The target is a DUF982 domain-containing protein from Bradyrhizobium, possibly a single domain of it.

Target sequence: MFVVRLKRPNEDFDFKTFDSAKAALARFRAAQKLLIDGGLEGCALFEARAGDAESAVAMVNQGTAVLIDSNLGSGAPPQTSARTA

Starting nanobody: DVQLVESGGGLVNPGGSLRLSCAASGRTISSDAMGWFRQAPGKEREFVVAISGGGSTKDAVSLEGRFTISRDNAKNTVYLQINSLRPEDTAVYYCASDDWLFDFLSPDEDNYDYWGQGTLVTVSS

Predicted complex (target, then binder):
């Protein structure tokens, strides 16, 4: 499974899961454009070897998902880790 | 249980105008990103126009501004106004929605989770 993680200003991380890489990449590309426009503080794309969405998000939160790509918005502080397995 | 139902398709003369409707049920779409796509016979589905949750719009440049999206939140409905109809506008027209990146205008169909069954527009030639 794939996971896109967003950080909106003044909100916790928000997650969406995908069965296909194509759909996940399309969402991540849209998030990158929204980040450039200042609508996000960050976005990340992960691959998680999980059988359901809840487990995939848990792997991202536990740092056991594979980070594919990530971006930070203008003015957001660098994060210490976007996470890799 | 989210449903999008398009209506208003039919046979129209070239140069005419047509308004399609997309009625939503199972959720309120007032803050969703909404898009119209179309698929002509033998072609891939293509982007027509979208409206963001904030009300900004984007249309396909190749369509020369002939297509306008609008939203009626009281009716939980979006519309597609098609002007100066041409035979090449003959297609099945689809309504799509997204509640996750609702403040982003996407021409990419993979950014919309909910889809209607489509309504056929035929422009006589």

The target's site spans a helical face from Lys22 to Leu34, strand residues Val4, Leu6 and Asp14 to Lys16, and nearby loops. Numbering is sequential along each chain, not antibody numbering. Swaps are in the nanobody's CDR3 loop unless noted, and each mutant is compared with the template, the best design so far. All structures and effects come from computer modelling, not measurement.

## Leu101 to Thr

Leu101 rests against target Ala30. What does Thr do here?

Prediction: Affinity is much lower. No reliable pose emerges; a shorter, polar side chain probably suits this nonpolar spot poorly.

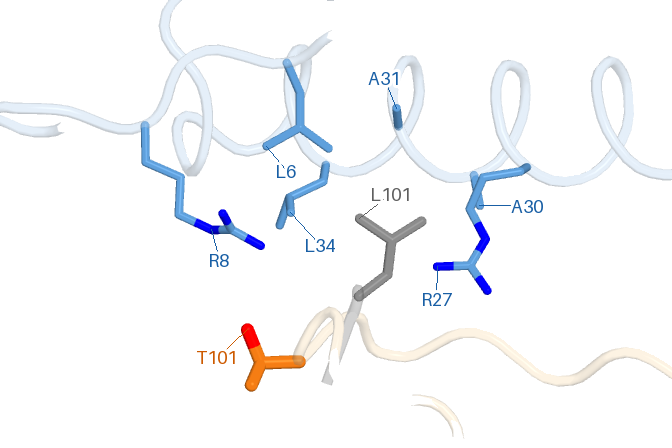
Leu101 to Thr near target Ala30, with the old side chain gray, the new orange and target residues blue. Only one of the repeated predictions is pictured each time, with dashes for its possible hydrogen bonds; the text follows the consensus of the predictions, so the two can differ.

## Tyr112 to Pro

Tyr112 grazes target Arg27. What if it becomes Pro?

Prediction: The swap is expected to hurt badly. The pose becomes uncertain, perhaps because proline constrains the backbone between Asn111 and Asp113, which both engage Arg27.

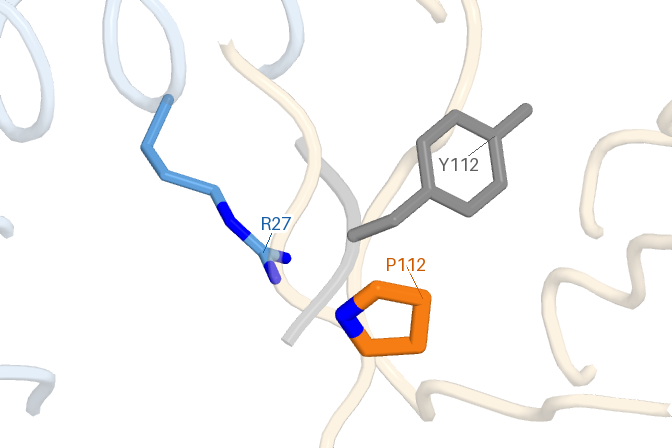
Tyr112 to Pro beside target Arg27.

## Positions 100 and 113

Trp100 lies across target Val4, Leu6, Asp14, Phe15, Lys16 and Arg27, hydrogen-bonding to Asp14 and, through its backbone, Arg8. Asp113 forms salt bridges with target Lys16 and Arg27. How does Trp100 to Tyr fare with Asp113 to Leu?

Prediction: A large predicted loss follows, with no dependable pose. The smaller ring, the missing charge or both could be responsible.

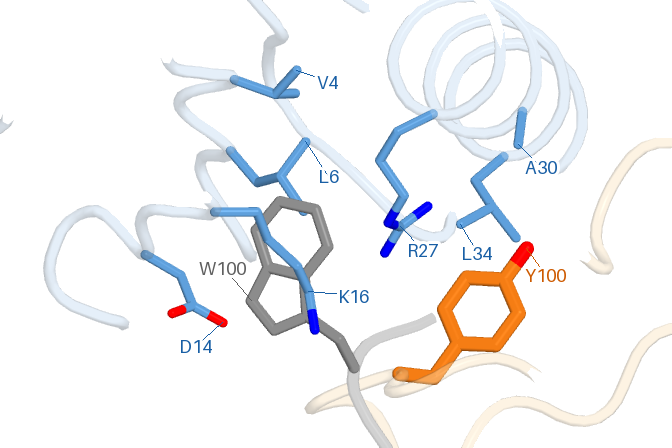
Trp100 to Tyr among target Val4, Leu6, Asp14, Lys16 and Arg27.

## Positions 101 and 103

Leu101 contacts target Ala30, while Asp103 brushes target Leu34. What comes of Leu101 to Asn with Asp103 to Tyr?

Prediction: Affinity decreases sharply, and placement is uncertain. Polar Asn may suit this spot poorly, though Tyr could share the blame.

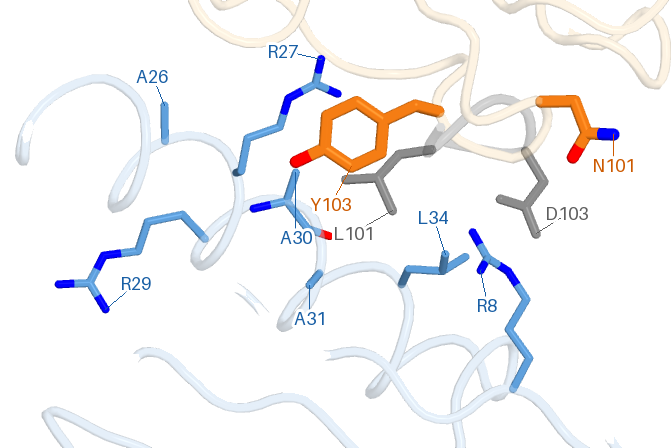
Leu101 to Asn and Asp103 to Tyr, overlaid on the earlier pose near target Ala30 and Leu34.

## Leu101 to Phe

What if Phe replaces Leu101 against target Ala30?

Prediction: Affinity is lower. No pose is trustworthy, but the result suggests that hydrophobicity alone is not enough.

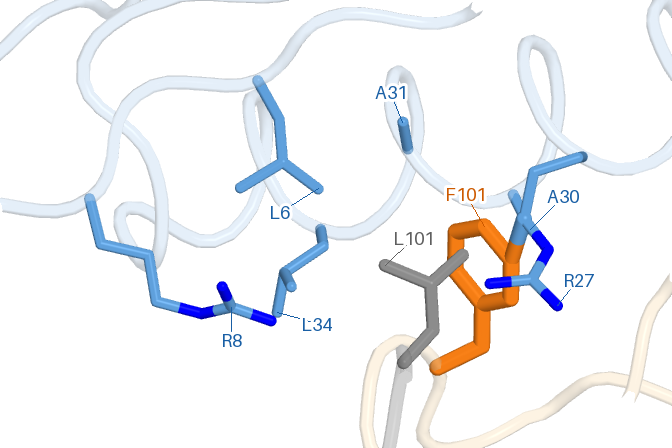
Leu101 to Phe near target Leu6, Ala30 and Leu34.

## Leu101 to Met

How does flexible Met compare with Leu101 against target Ala30?

Prediction: This is expected to hurt greatly. The model finds no convincing pose; leucine's branched shape may matter.

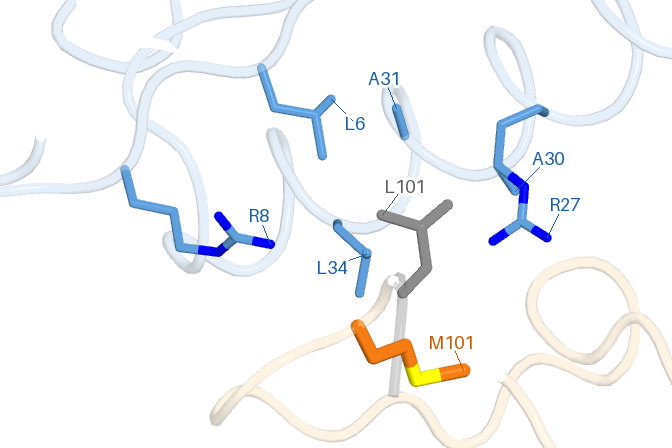
Leu101 to Met near target Ala30 and Ala31.

## Positions 52 and 104

Ser52, in CDR2, has no persistent target contact, and Phe104 leans on target Ala30 and Lys33. What follows Ser52 to Asn with Phe104 to Tyr?

Prediction: Affinity increases, and this mutant becomes the template. Tyr104 keeps the packing and hydrogen-bonds to Lys33, a plausible contribution, though neither swap is isolated. Asn52 has no lasting contact. Leu101 reaches target Leu6, while Asp110 leaves target Ala26.

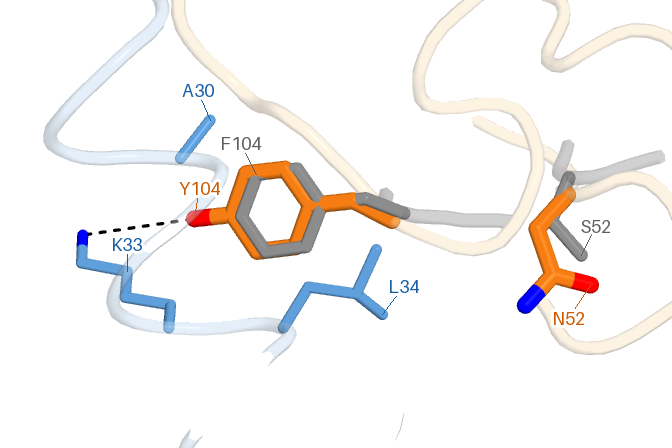
Ser52 to Asn and Phe104 to Tyr, with target Ala30, Lys33 and Leu34.

## Positions 98 and 112

Asp98 forms a salt bridge with target Arg27, which Tyr112 skims. What about Asp98 to Gly with Tyr112 to Lys?

Prediction: Affinity is far lower, without a reliable pose. Removing a negative charge and adding a positive one near Arg27 could both contribute.

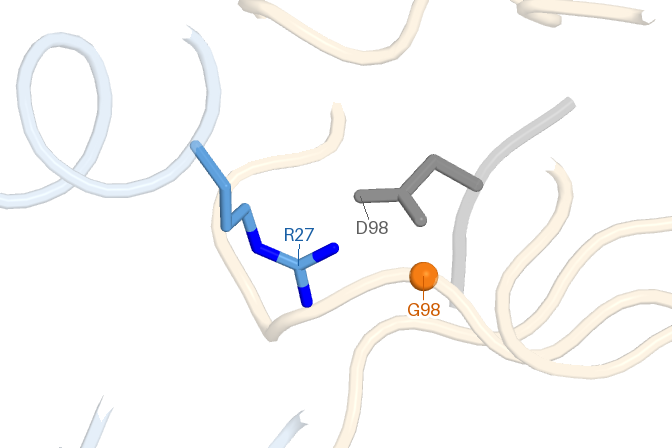
Asp98 to Gly beside target Arg27.

## Positions 102 and 103

Phe102 lightly touches target Arg8, as Asp103 does target Leu34. How does Phe102 to Pro fare with Asp103 to Leu?

Prediction: The pair brings a large predicted gain and is carried forward. Pro102 has no stable contact, Leu103 only grazes Leu34, and Asp110 gains target Ala23. These contacts explain little; proline may stiffen the loop, or leucine may suit its nonpolar neighbour better.

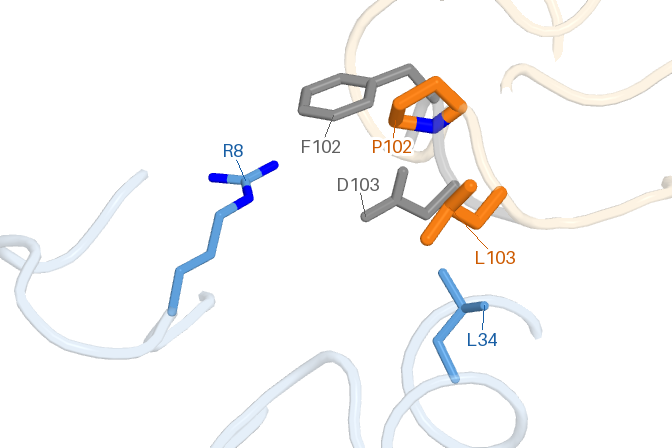
Phe102 to Pro and Asp103 to Leu, with target Arg8 and Leu34.

## Positions 100 and 112

Trp100 covers the target's strands and hydrogen-bonds to Asp14; Tyr112 brushes target Arg27. What do Trp100 to Phe and Tyr112 to Leu do?

Prediction: Affinity decreases. Phe100 keeps the packing but, lacking tryptophan's ring NH, loses the Asp14 bond, a possible cause. Leu112 still brushes Arg27, Leu101 gains target Ala31, and Asp110 loses target Ala23.

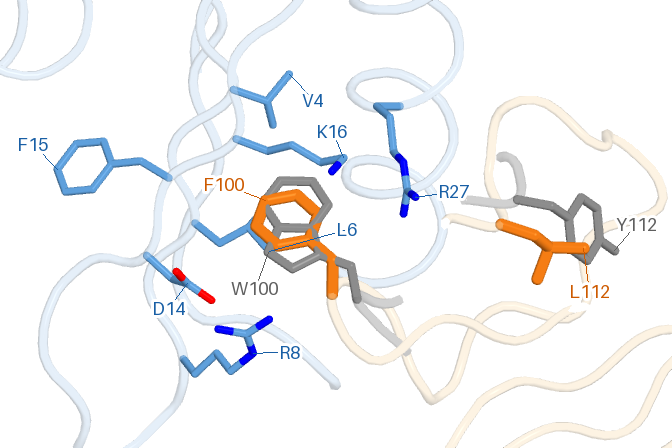
Trp100 to Phe and Tyr112 to Leu, with target Asp14, Lys16 and Arg27.

## Positions 104 and 111

Tyr104 now lies against target Ala30, Lys33 and Leu34. Asn111 hydrogen-bonds to target Ala26's backbone and, through its own backbone, to Arg27. What results from Tyr104 to Phe with Asn111 to Trp?

Prediction: These swaps are expected to hurt severely. Phe104 retains only Ala30. Trp111 presses on Arg27 and Ala30 but loses the Ala26 bond. Its bulk may displace the loop, since Leu101 leaves Ala30 and Asp110 loses target Lys22 and Ala23.

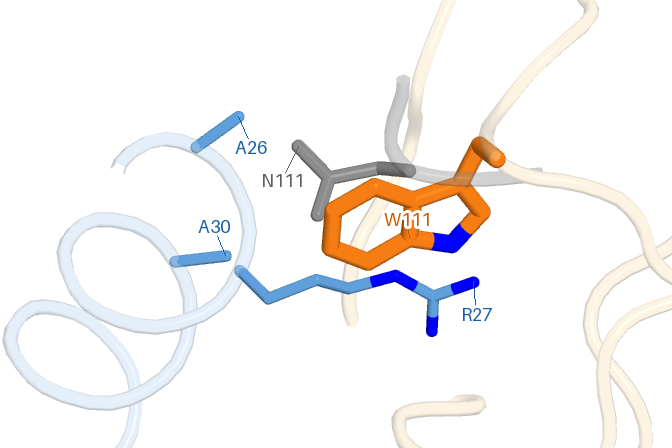
Asn111 to Trp near target Ala26, Arg27 and Ala30.

## Tyr104 to His

What if His replaces Tyr104 against target Ala30, Lys33 and Leu34?

Prediction: Affinity is higher, making this the template. His104 only skims target Arg27, Ala30 and Leu34, but Leu101 gains Ala31 and Leu103 settles against Leu34 and Gly38. The smaller ring may let both leucines sit closer.

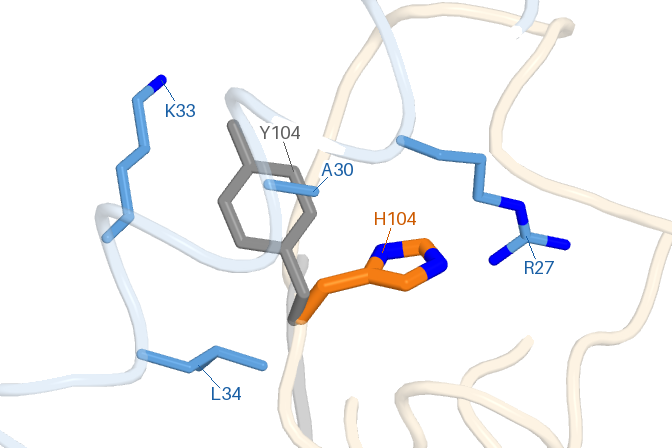
Tyr104 to His near target Ala30, Lys33 and Leu34.

## Positions 98 and 111

Asp98 pairs with target Arg27, while Asn111 bonds to target Ala26 and Arg27. What happens with Asp98 to Ser and Asn111 to Arg?

Prediction: The predicted loss is large, and the pose changes. Ser98 has no consistent contact. Arg111 forms salt bridges with target Glu11 and Asp14 but lies against like-charged Arg8. The original fit around Arg27 probably tolerates this charge shift poorly.

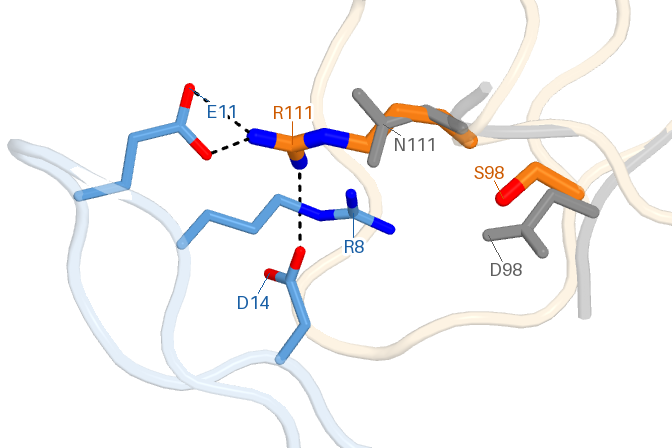
Asp98 to Ser and Asn111 to Arg near target Arg8, Glu11 and Asp14, with the old binder overlaid on the new pose.

## Leu101 to Phe revisited

Leu101 now nestles among target Leu6, Ala30, Ala31 and Leu34. How does Phe fare in this template?

Prediction: Affinity decreases steeply. Phe101 keeps those partners and His104 gains packing against Ala30, but Leu103 loses target Leu34 and Gly38, and Asn111 its Ala26 bond. The ring may push its neighbours away.

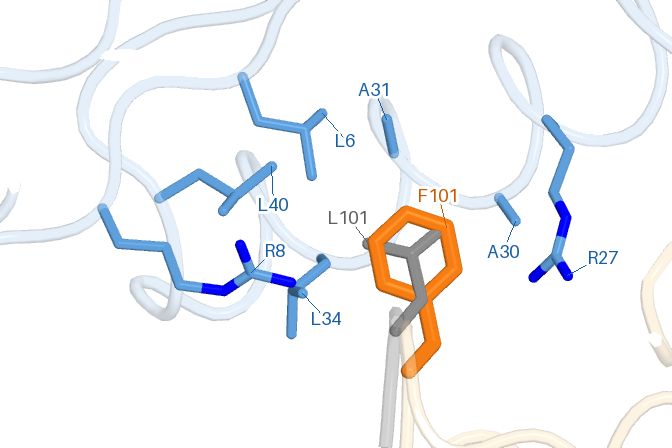
Leu101 to Phe among target Leu6, Ala30, Ala31 and Leu34.

## Positions 101 and 111

Leu101 occupies that nonpolar patch, and Asn111 bonds to target Ala26 and Arg27. What about Leu101 to Met with Asn111 to Lys?

Prediction: Affinity is much lower, with no credible pose. Met alone was unfavorable earlier, and Lys may add repulsion from Arg27.

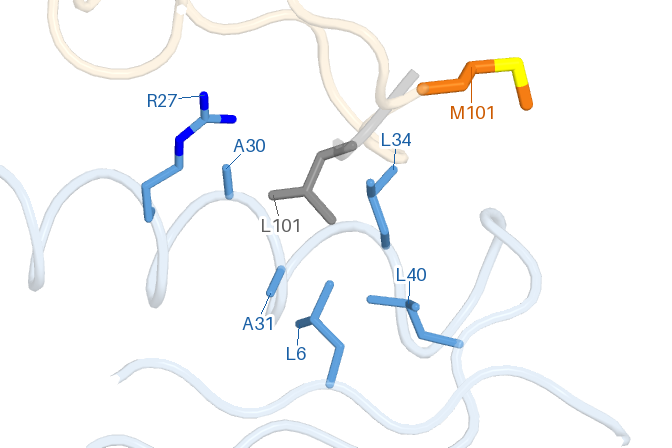
Leu101 to Met, overlaid on the earlier pose near target Leu6, Ala30 and Leu34.

## Positions 101 and 110

Leu101 sits in the same patch, while Asp110 pairs with target Lys22 and touches Ala23. How does Leu101 to Phe fare with Asp110 to Glu?

Prediction: A large predicted loss results. Phe101 adds target Arg27; Glu110 touches Ala23 and Ala26 but loses the salt bridge. Leu103 and Asn111 lose the same contacts as with Phe alone, so Glu's own effect is unclear.

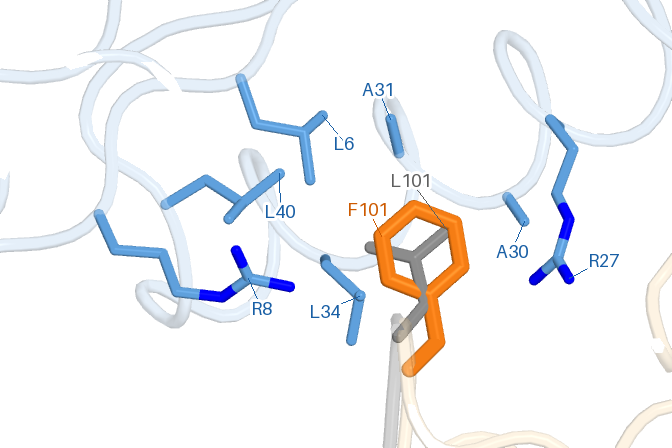
Leu101 to Phe near target Arg27, Ala30 and Leu34.

## What the target favors

The best design carries Ser52 to Asn, Phe102 to Pro, Asp103 to Leu and Phe104 to His. Its predicted affinity is far higher than at the start, and its modelled interface is confident.

Final nanobody: DVQLVESGGGLVNPGGSLRLSCAASGRTISSDAMGWFRQAPGKEREFVVAINGGGSTKDAVSLEGRFTISRDNAKNTVYLQINSLRPEDTAVYYCASDDWLPLHLSPDEDNYDYWGQGTLVTVSS

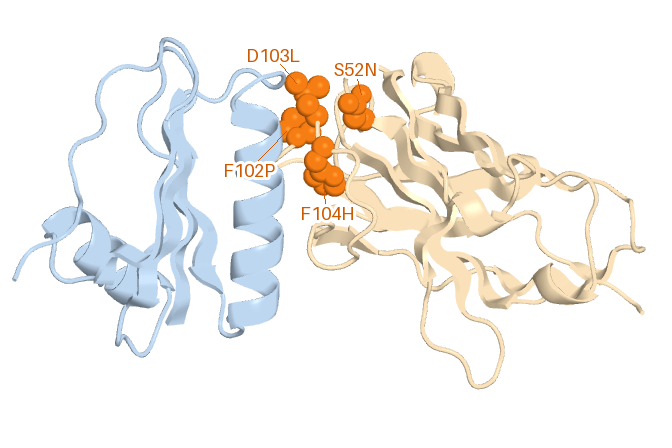
The final complex, with the target pale blue, the binder pale orange and changed side chains as orange spheres.

The predictions favor a CDR3 with Trp100 across the target's strands, bonding to Asp14, and leucines at 101 and 103 on the nonpolar patch around target Leu34. Acidic Asp98, Asp110 and Asp113 meet target Arg27, Lys22 and Lys16, while small, polar Asn111 bonds to the helix backbone. Most of these preferences rest on paired swaps. At 104, His is favored over Tyr despite touching the target less.

The predictions argue against Thr, Met or Phe at 101 and Pro at 112. Less directly, they discourage bulky or positive residues at 111 and removing the acids around target Arg27.